Side-chain substitutions in a minibinder against an aminoglycoside adenylyltransferase

The binder covered a surface of bacterial aminoglycoside adenylyltransferase where strands, loops and helices brought together acidic residues and tyrosines. The 64-residue design lay across it mainly by its second helix. All structures and effects described here are predictions from models, untested by experiment.

Target sequence: MNDLHIELIHQLFAASDKINLPLWLQGGWAIDAKLHRITREHEDIDIAYPGDRHAEFLCLLHAFGCVITEQTSYGFLAQSQGILLDCEPCVRIADDYELEGLPPGTCPLEPNGTLGGKLVRCTSWEAILWDYFYYLEEVPQSEWRPKDFHSFALAKDSFGEAATHNLHEQFKRLY

Starting binder: MFKFDFSQFKSHGPHGRFRMQKFERYLLRELHRKDIDEEEKEEIEEMLEEFEEFMEEYFEEEEQ

Predicted structure:
């Protein structure tokens, strides 16, 4: 399963690069890519894409046999070959891209991760951790799965405990 | 599965939208779990329907 995910990520990101359409991994695959190793079996692929180029992204997905299965309040779900893609638009701010409601620097243009020996773009550690801060508020920890605790711990360890604490305090002031 | 009071999202001002979006994403990921059973699936689907209705009402009130 992970090998199929990596292949789809590589094909999609390579094709998007040919048309200068930057994409970013989010969530679990972003964590693994930023750590430069596979930490678990993944169930889905989370992607941020430029919202102002939505039609181009849809055309790209259709070219790889991806079918949109659901519209969501934050983006859309698609499937290809039994693989779930969870897609969220980011906004263009001048020459940069950002996910809304997060600290700036969420979608860096320089590749910052590696999967299968190839460079990939990922969202920042701040963006990854900010999502976990929402989960801490919204979802009782009795409902968290072991992979969620594990992935959160990996992200905190990589970003640094003091830096994570400062980011969490910033979240609490806005929250 | 727990019973969630969606009205708390209204008390957080401009962050309420982002919270609702993250909560929806969480529910959808749980719905697509490989080990989900039929009872859990029905519970999450029902919660998603209630949540989507709440979001529609919330966004309508914000426009007023």
């Amino acid at each position: 399963m992970n090998d199929l995910h990596i292949e789809l990520i590589h094909q999609l990101f390579a094709a998007s690069d040919k048309i200068n359409l930057p994409l970013w991994l989010q969530g679990g695959w972003a964590i693994d890519a930023k750590l430069h190793r596979i930490t678990r079996e993944h169930e889905d692929i989370d992607i941020a894409y430029p919202g102002d180029r939505h039609a181009e992204f849809l055309c790209l997905l259709h070219a790889f046999g991806c079918v949109i299965t659901e519209q969501t309040s934050y983006g859309f779900l698609a499937q290809s070959q039994g693989i779930l893609l969870d897609c969220e638009p980011c906004v263009r701010i001048a020459d940069d891209y950002e996910l809304e409601g997060l600290p700036p620097g969420t979608c860096p243009l320089e590749p910052n991760g590696t999967l299968g020996g190839k460079l990939v773009r990922c969202t920042s550690w701040e963006a990854i951790l900010w999502d976990y801060f929402y989960y801490l508020e919204e979802v009782p920890q009795s409902e968290w799965r072991p992979k969620d605790f594990h992935s959160f711990a990996l992200a905190k360890d990589s970003f640094g405990e003091a830096a994570t604490h400062n980011l969490h305090e910033q979240f609490k002031r806005l929250y | 599965m727990f019973k969630f009071d969606f009205s708390q999202f209204k008390s957080h001002g401009p962050h309420g939208r982002f919270r609702m979006q993250k909560f929806e994403r969480y529910l959808l990921r749980e719905l697509h779990r490989k080990d989900i059973d039929e009872e859990e699936k029905e519970e999450i689907e029902e919660m998603l329907e209630e949540f989507e209705e709440f979001m529609e009402e919330y966004f309508e009130e914000e426009e007023q």

Each variant was compared with the parent, the best design up to that point. Substitutions always refer to the binder.

The first variant was R19N+E24D+R33K. Binder Arg19 had formed a salt bridge with target Glu138 and packed against Tyr134 and Tyr175. Binder Glu24 had hydrogen-bonded to target Ser73, while Arg33 lay against target Arg145. The variant was predicted to bind far more weakly, and no reliable complex emerged. The shorter Asp24 may have fallen short of Ser73, although either accompanying substitution could have contributed.

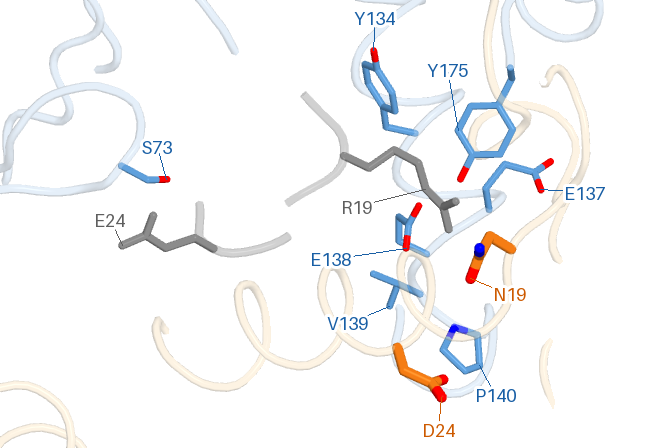
R19N and E24D near target Ser73, Tyr134, Glu138 and Tyr175, with old side chains gray, new ones orange and target residues blue. Only one of the repeated predictions is pictured each time, with dashes for its possible hydrogen bonds; a bond that most other predictions lack is treated as absent in the text.

In D35I+M55E, binder Asp35 had grazed target Arg145, and Met55 had rested on target Ser73. Predicted affinity was essentially unchanged, and the parent was kept. Glu55 hydrogen-bonded to the same serine and Ile35 made no lasting contact, suggesting that these peripheral positions tolerated different chemistry.

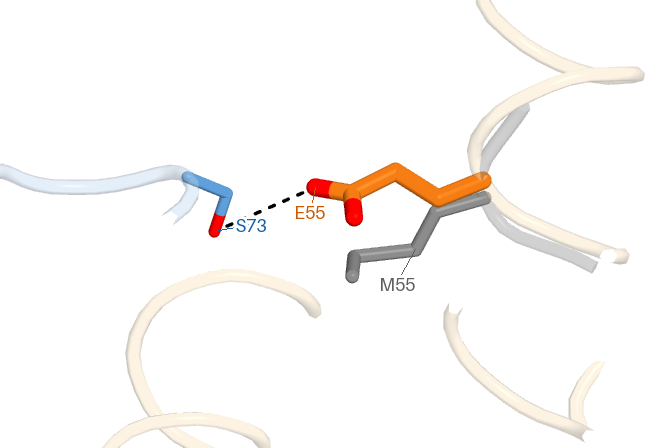
M55E beside target Ser73.

F18H+R25K+Y26F altered the second helix. Binder Phe18 had touched target Glu100 and Gly101, Arg25 had paired with target Asp46, Asp86 and Glu88, and Tyr26 had packed against target Tyr135 and Val139. The variant was expected to bind about as tightly as the parent and was set aside. Both new rings preserved the packing, and Lys25 still reached the aspartates, so the essential chemistry apparently survived.

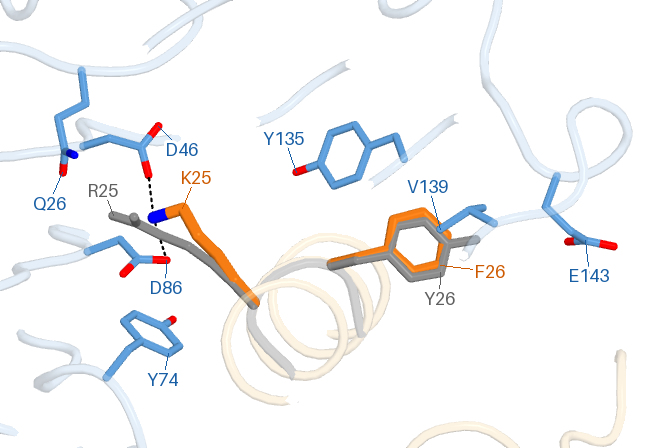
R25K and Y26F with target Asp46, Tyr74, Asp86, Tyr135 and Val139.

R19E+R25A+K34R replaced the binder arginines facing target Glu138 and the Asp46 cluster, along with Lys34, which brushed target Met1 and Glu43. It was expected to reduce affinity sharply, and its placement was uncertain. Ala25 could not form salt bridges, and Glu19 would have faced another carboxylate, so both were plausible causes.

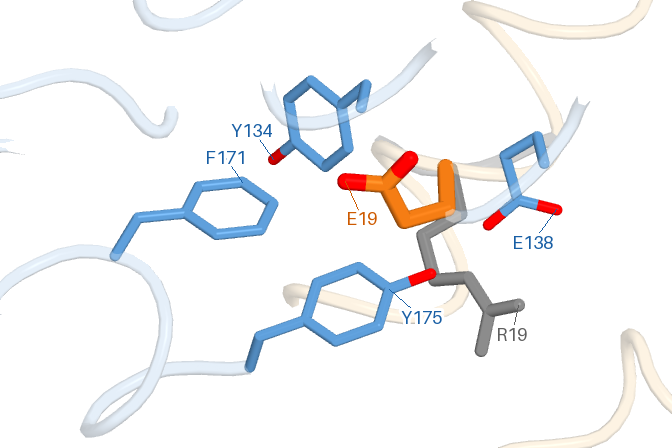
R19E near target Tyr134, Glu138 and Tyr175.

E24I+E30D+K34R changed the binder glutamate bonded to target Ser73, the one paired with target Arg145, and the lightly engaged Lys34. Much weaker binding was predicted, with no dependable binding geometry. Isoleucine could not accept the serine's hydrogen bonds, and Asp30 had less reach, but these effects were not separated.

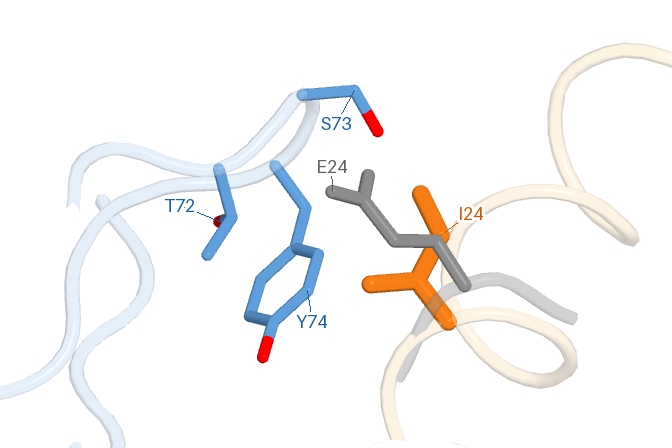
E24I beside target Thr72, Ser73 and Tyr74.

In F2H+R19G+R25K, binder Phe2 had packed against target Pro140 and Glu143, Arg19 against target Glu138 and nearby tyrosines, and Arg25 against the acidic cluster. This variant was predicted to bind more tightly and became the parent. His2 and Gly19 made only slight contact, while Lys25 kept the salt bridges to Asp46 and Asp86. Binder Phe23 gained packing and a backbone hydrogen bond with target Glu138. Removing the side chain at 19 may have let the helix settle closer, although no substitution could be credited alone. The Arg19 salt bridge was evidently dispensable in this combination.

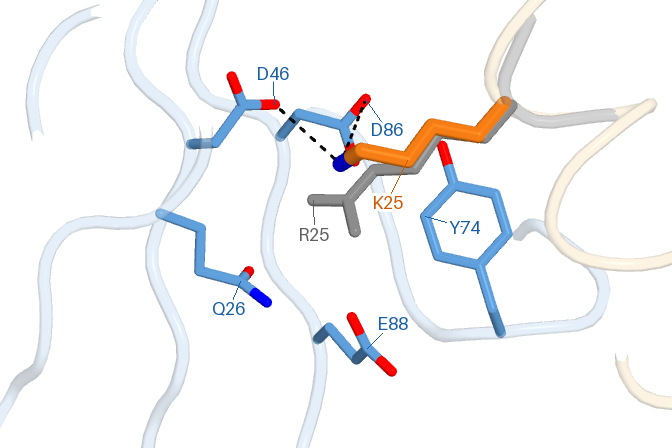
R25K among target Gln26, Asp46, Tyr74, Asp86 and Glu88.

H12R+Q21H replaced a binder histidine resting on target Tyr175 and a glutamine hydrogen-bonded to the backbone of target Ser73. No appreciable change in affinity was predicted, so the parent stood. Arg12 added a hydrogen bond to Tyr175, whereas His21 kept its packing but lost the bond to Ser73. Gain and loss may have cancelled.

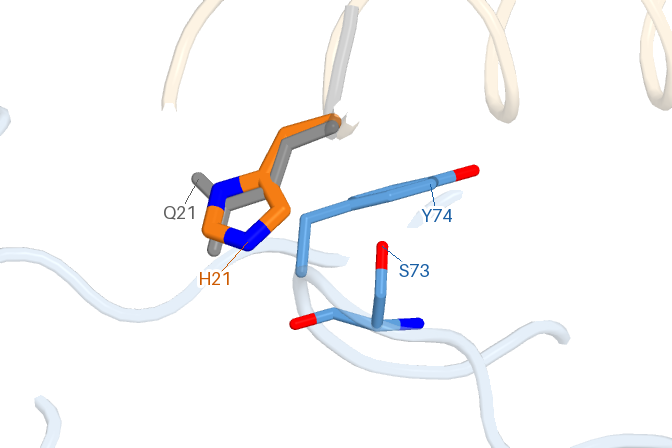
Q21H beside target Ser73 and Tyr74.

In F4I+K25F+R29S, binder Phe4 had touched target Pro140, Lys25 had paired with the target aspartates, and Arg29 had bonded to target Tyr135 and Asp148. A large reduction in affinity was expected, and the binder could not be placed reliably. Stripping positive charge from beside the carboxylates was a likely cause, particularly with a nonpolar ring at 25.

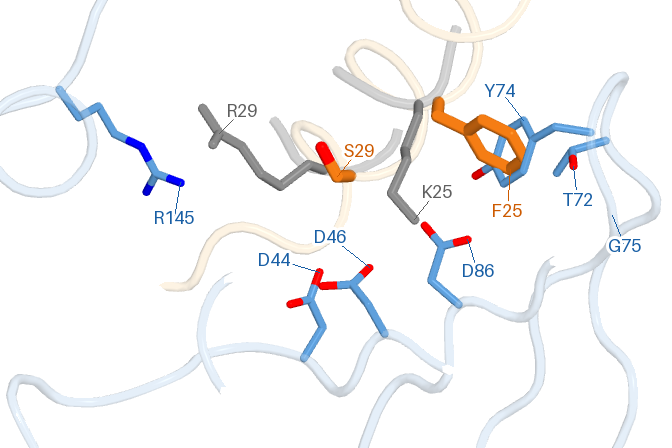
K25F and R29S near target Asp44, Asp46, Tyr74, Asp86 and Arg145.

H15E+F23Y+E52R involved binder His15, which lay against target Leu174 and Tyr175, Phe23, which contacted target Glu138 and Val139, and Glu52, which had no steady partner. The combination was expected to enhance affinity and was adopted as the parent. Glu15 retained contact with Tyr175, Tyr23 kept its packing, and Arg52 formed a salt bridge with target Glu70. This new charge pair from the third helix offered the simplest explanation, though it was not isolated.

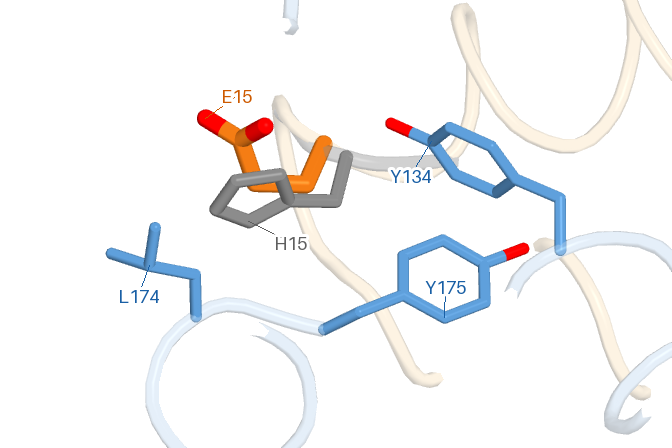
H15E near target Tyr134, Leu174 and Tyr175.

In F9Y+G16Q+R29K, binder Phe9 had packed against target Glu138, Gly16 had skimmed target Tyr175, and Arg29 had paired with target Asp148 while lying near Arg145 and Lys147. The variant was predicted to bind more weakly and was dropped. Tyr9 hydrogen-bonded to Glu138, and Lys29 switched to target Asp44, Asp46 and Asp86. However, binder His12 lost its hold on Tyr175, and binder Lys22 lost its salt bridge to target Glu88. The new bonds apparently did not repay these losses.

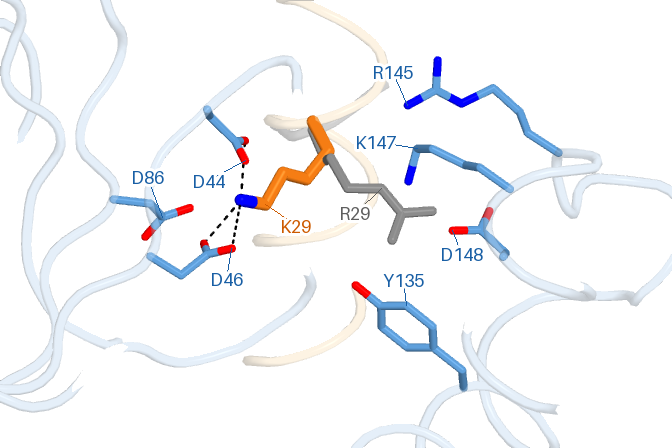
R29K among target Asp44, Asp46, Asp86, Arg145, Lys147 and Asp148.

M1F+F9Y+H32N changed the unengaged binder Met1, Phe9 on target Glu138, and His32 on target Leu84. It was expected to reduce affinity greatly. The binder shifted, Phe1 and Tyr9 made only glancing contact, and Asn32 stayed on Leu84. Binder His12 again lost its hydrogen bond to the target Tyr175 backbone, and binder Lys22 its pairing with target Glu88. Since both Tyr9 variants shared these losses, the added hydroxyl came under suspicion.

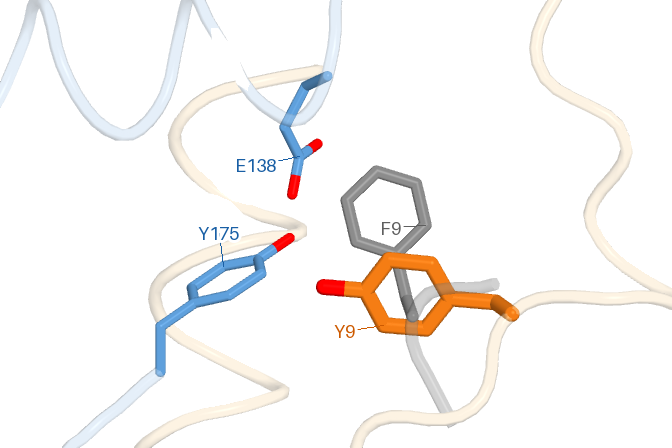
F9Y near target Glu138 and Tyr175.

F4K+K10R replaced binder Phe4 and Lys10, neither of which held a steady target contact in this parent. Tighter binding was predicted, and the variant became the parent. Lys4 formed a salt bridge with target Glu138 and hydrogen-bonded to its backbone, while binder His2 gained contacts with target Pro140 and Glu143. Arg10 remained unengaged, so Lys4 probably accounted for the gain by anchoring the N-terminal loop.

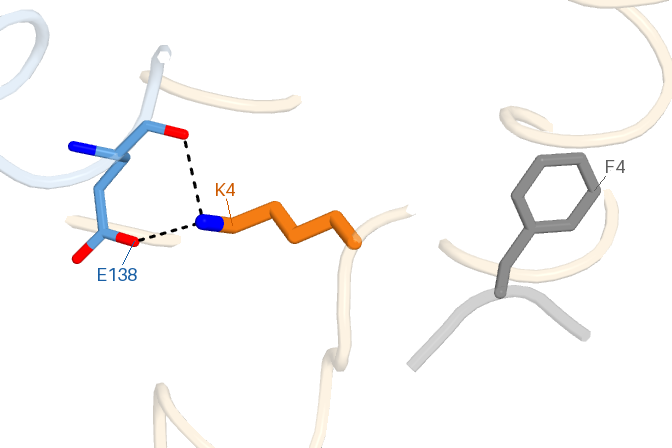
F4K beside target Glu138.

In F9W+E24M+L28F, binder Phe9 had rested on target Glu138, Glu24 had bonded to target Ser73, and Leu28 had packed against target Thr72 and Leu77. The variant was predicted to bind much more weakly, with no trustworthy complex. The larger rings may have crowded the interface, and methionine lacked the carboxylate that held Ser73.

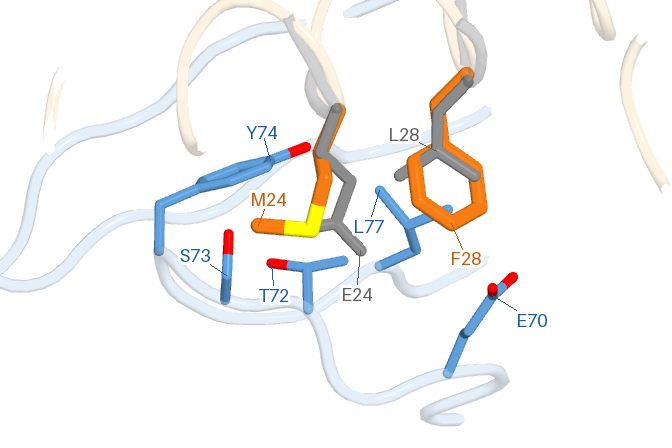
E24M and L28F near target Glu70, Thr72, Ser73, Tyr74 and Leu77.

G19R+K25E+F59Y altered binder Gly19, close to target Tyr134 and Tyr175, Lys25, paired with target Asp46 and Asp86, and Phe59, which grazed target Ser73. Affinity was expected to fall steeply, and the binding arrangement was unresolved. Because the starting design had accommodated Arg19, repulsion between Glu25 and the aspartates was the likelier cause.

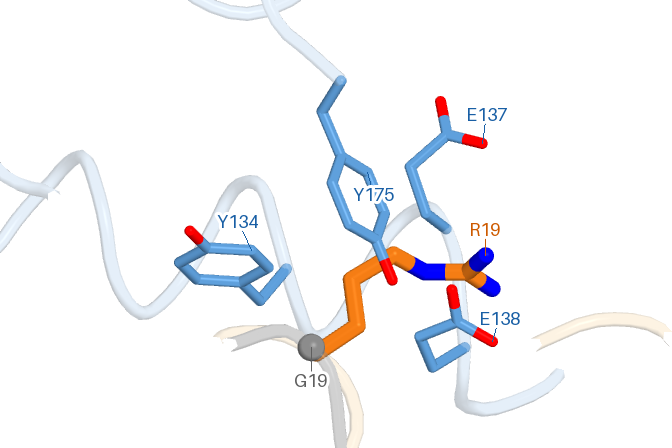
G19R near target Tyr134, Glu137, Glu138 and Tyr175.

In H2F+H12R+F18H, binder His2 had contacted target Pro140 and Glu143, His12 had bonded to target Glu138 and Tyr175, and Phe18 had packed against target Glu100, Gly101 and Tyr134. Predicted binding stayed about level, and the parent was retained. Arg12 traded its predecessor's hydrogen bonds for salt bridges with target Glu137 and Glu138, while Phe2 and His18 kept most of the packing. These exchanges seemed roughly equivalent.

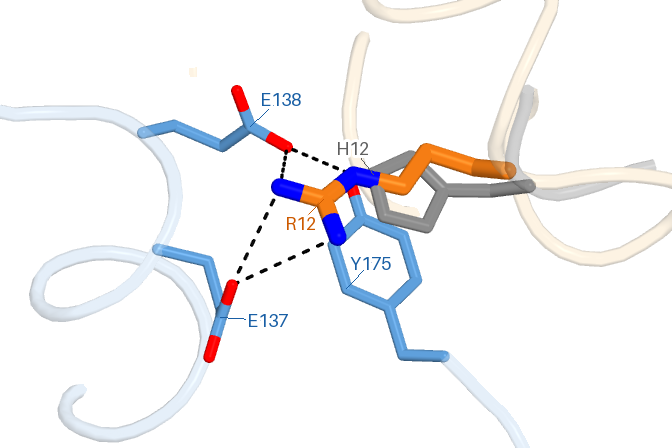
H12R with target Glu137, Glu138 and Tyr175.

G16D+Y26F+R52V changed binder Gly16 near target Tyr175, Tyr26 on target Tyr135 and Val139, and Arg52, the partner of target Glu70. Far weaker binding was predicted, without a well-defined complex. Phe26 had been tolerated earlier, which pointed instead to the lost salt bridge or to an aspartate intruding near Tyr175.

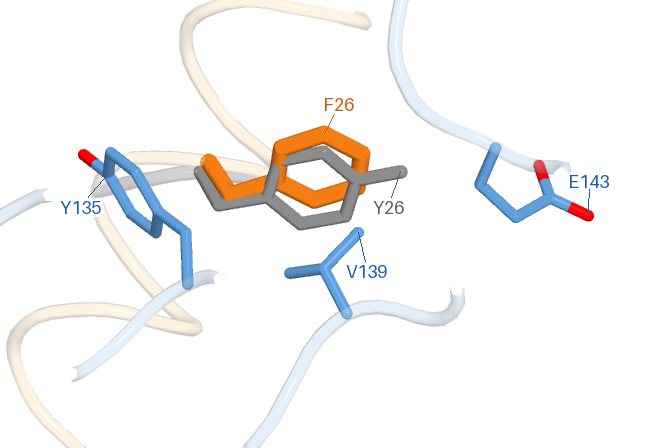
Y26F near target Tyr135, Val139 and Glu143.

The best design overall carried F2H+F4K+K10R+H15E+R19G+F23Y+R25K+E52R and was predicted to bind far more tightly than the starting binder, with a confidently modelled interface.

Final binder: MHKKDFSQFRSHGPEGRFGMQKYEKYLLRELHRKDIDEEEKEEIEEMLEEFREFMEEYFEEEEQ

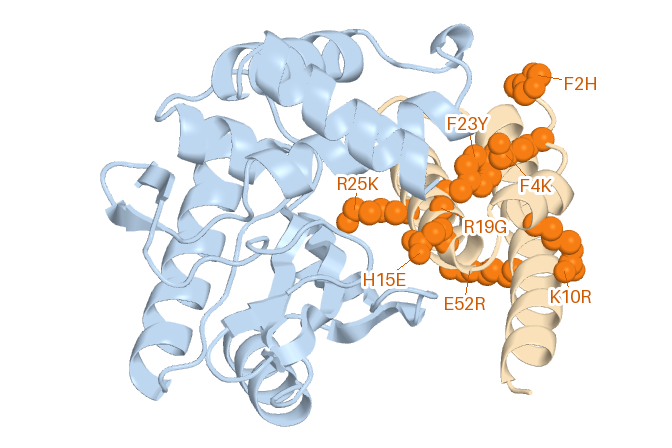
The whole final complex, with the target pale blue, the binder pale orange and side chains differing from the start as orange spheres.

The predictions favored positive binder side chains placed against particular target carboxylates: lysine or arginine at 25 for Asp46 and Asp86, Lys22 for Glu88 and Asp131, Arg29 for Asp148, Lys4 for Glu138, and Arg52 for Glu70. They also favored Glu24 for hydrogen bonding to target Ser73, an aromatic ring at 26 against target Tyr135 and Val139, and Leu28 against target Thr72 and Leu77. Glycine suited binder position 19, while positions 2, 12 and 18 allowed some variation.

The changes to avoid were neutral or acidic residues at binder position 25, replacement of Glu24 or Arg29, and rings larger than phenylalanine at 9. Every variant carrying one of these was predicted to bind more weakly, although each was made alongside other substitutions.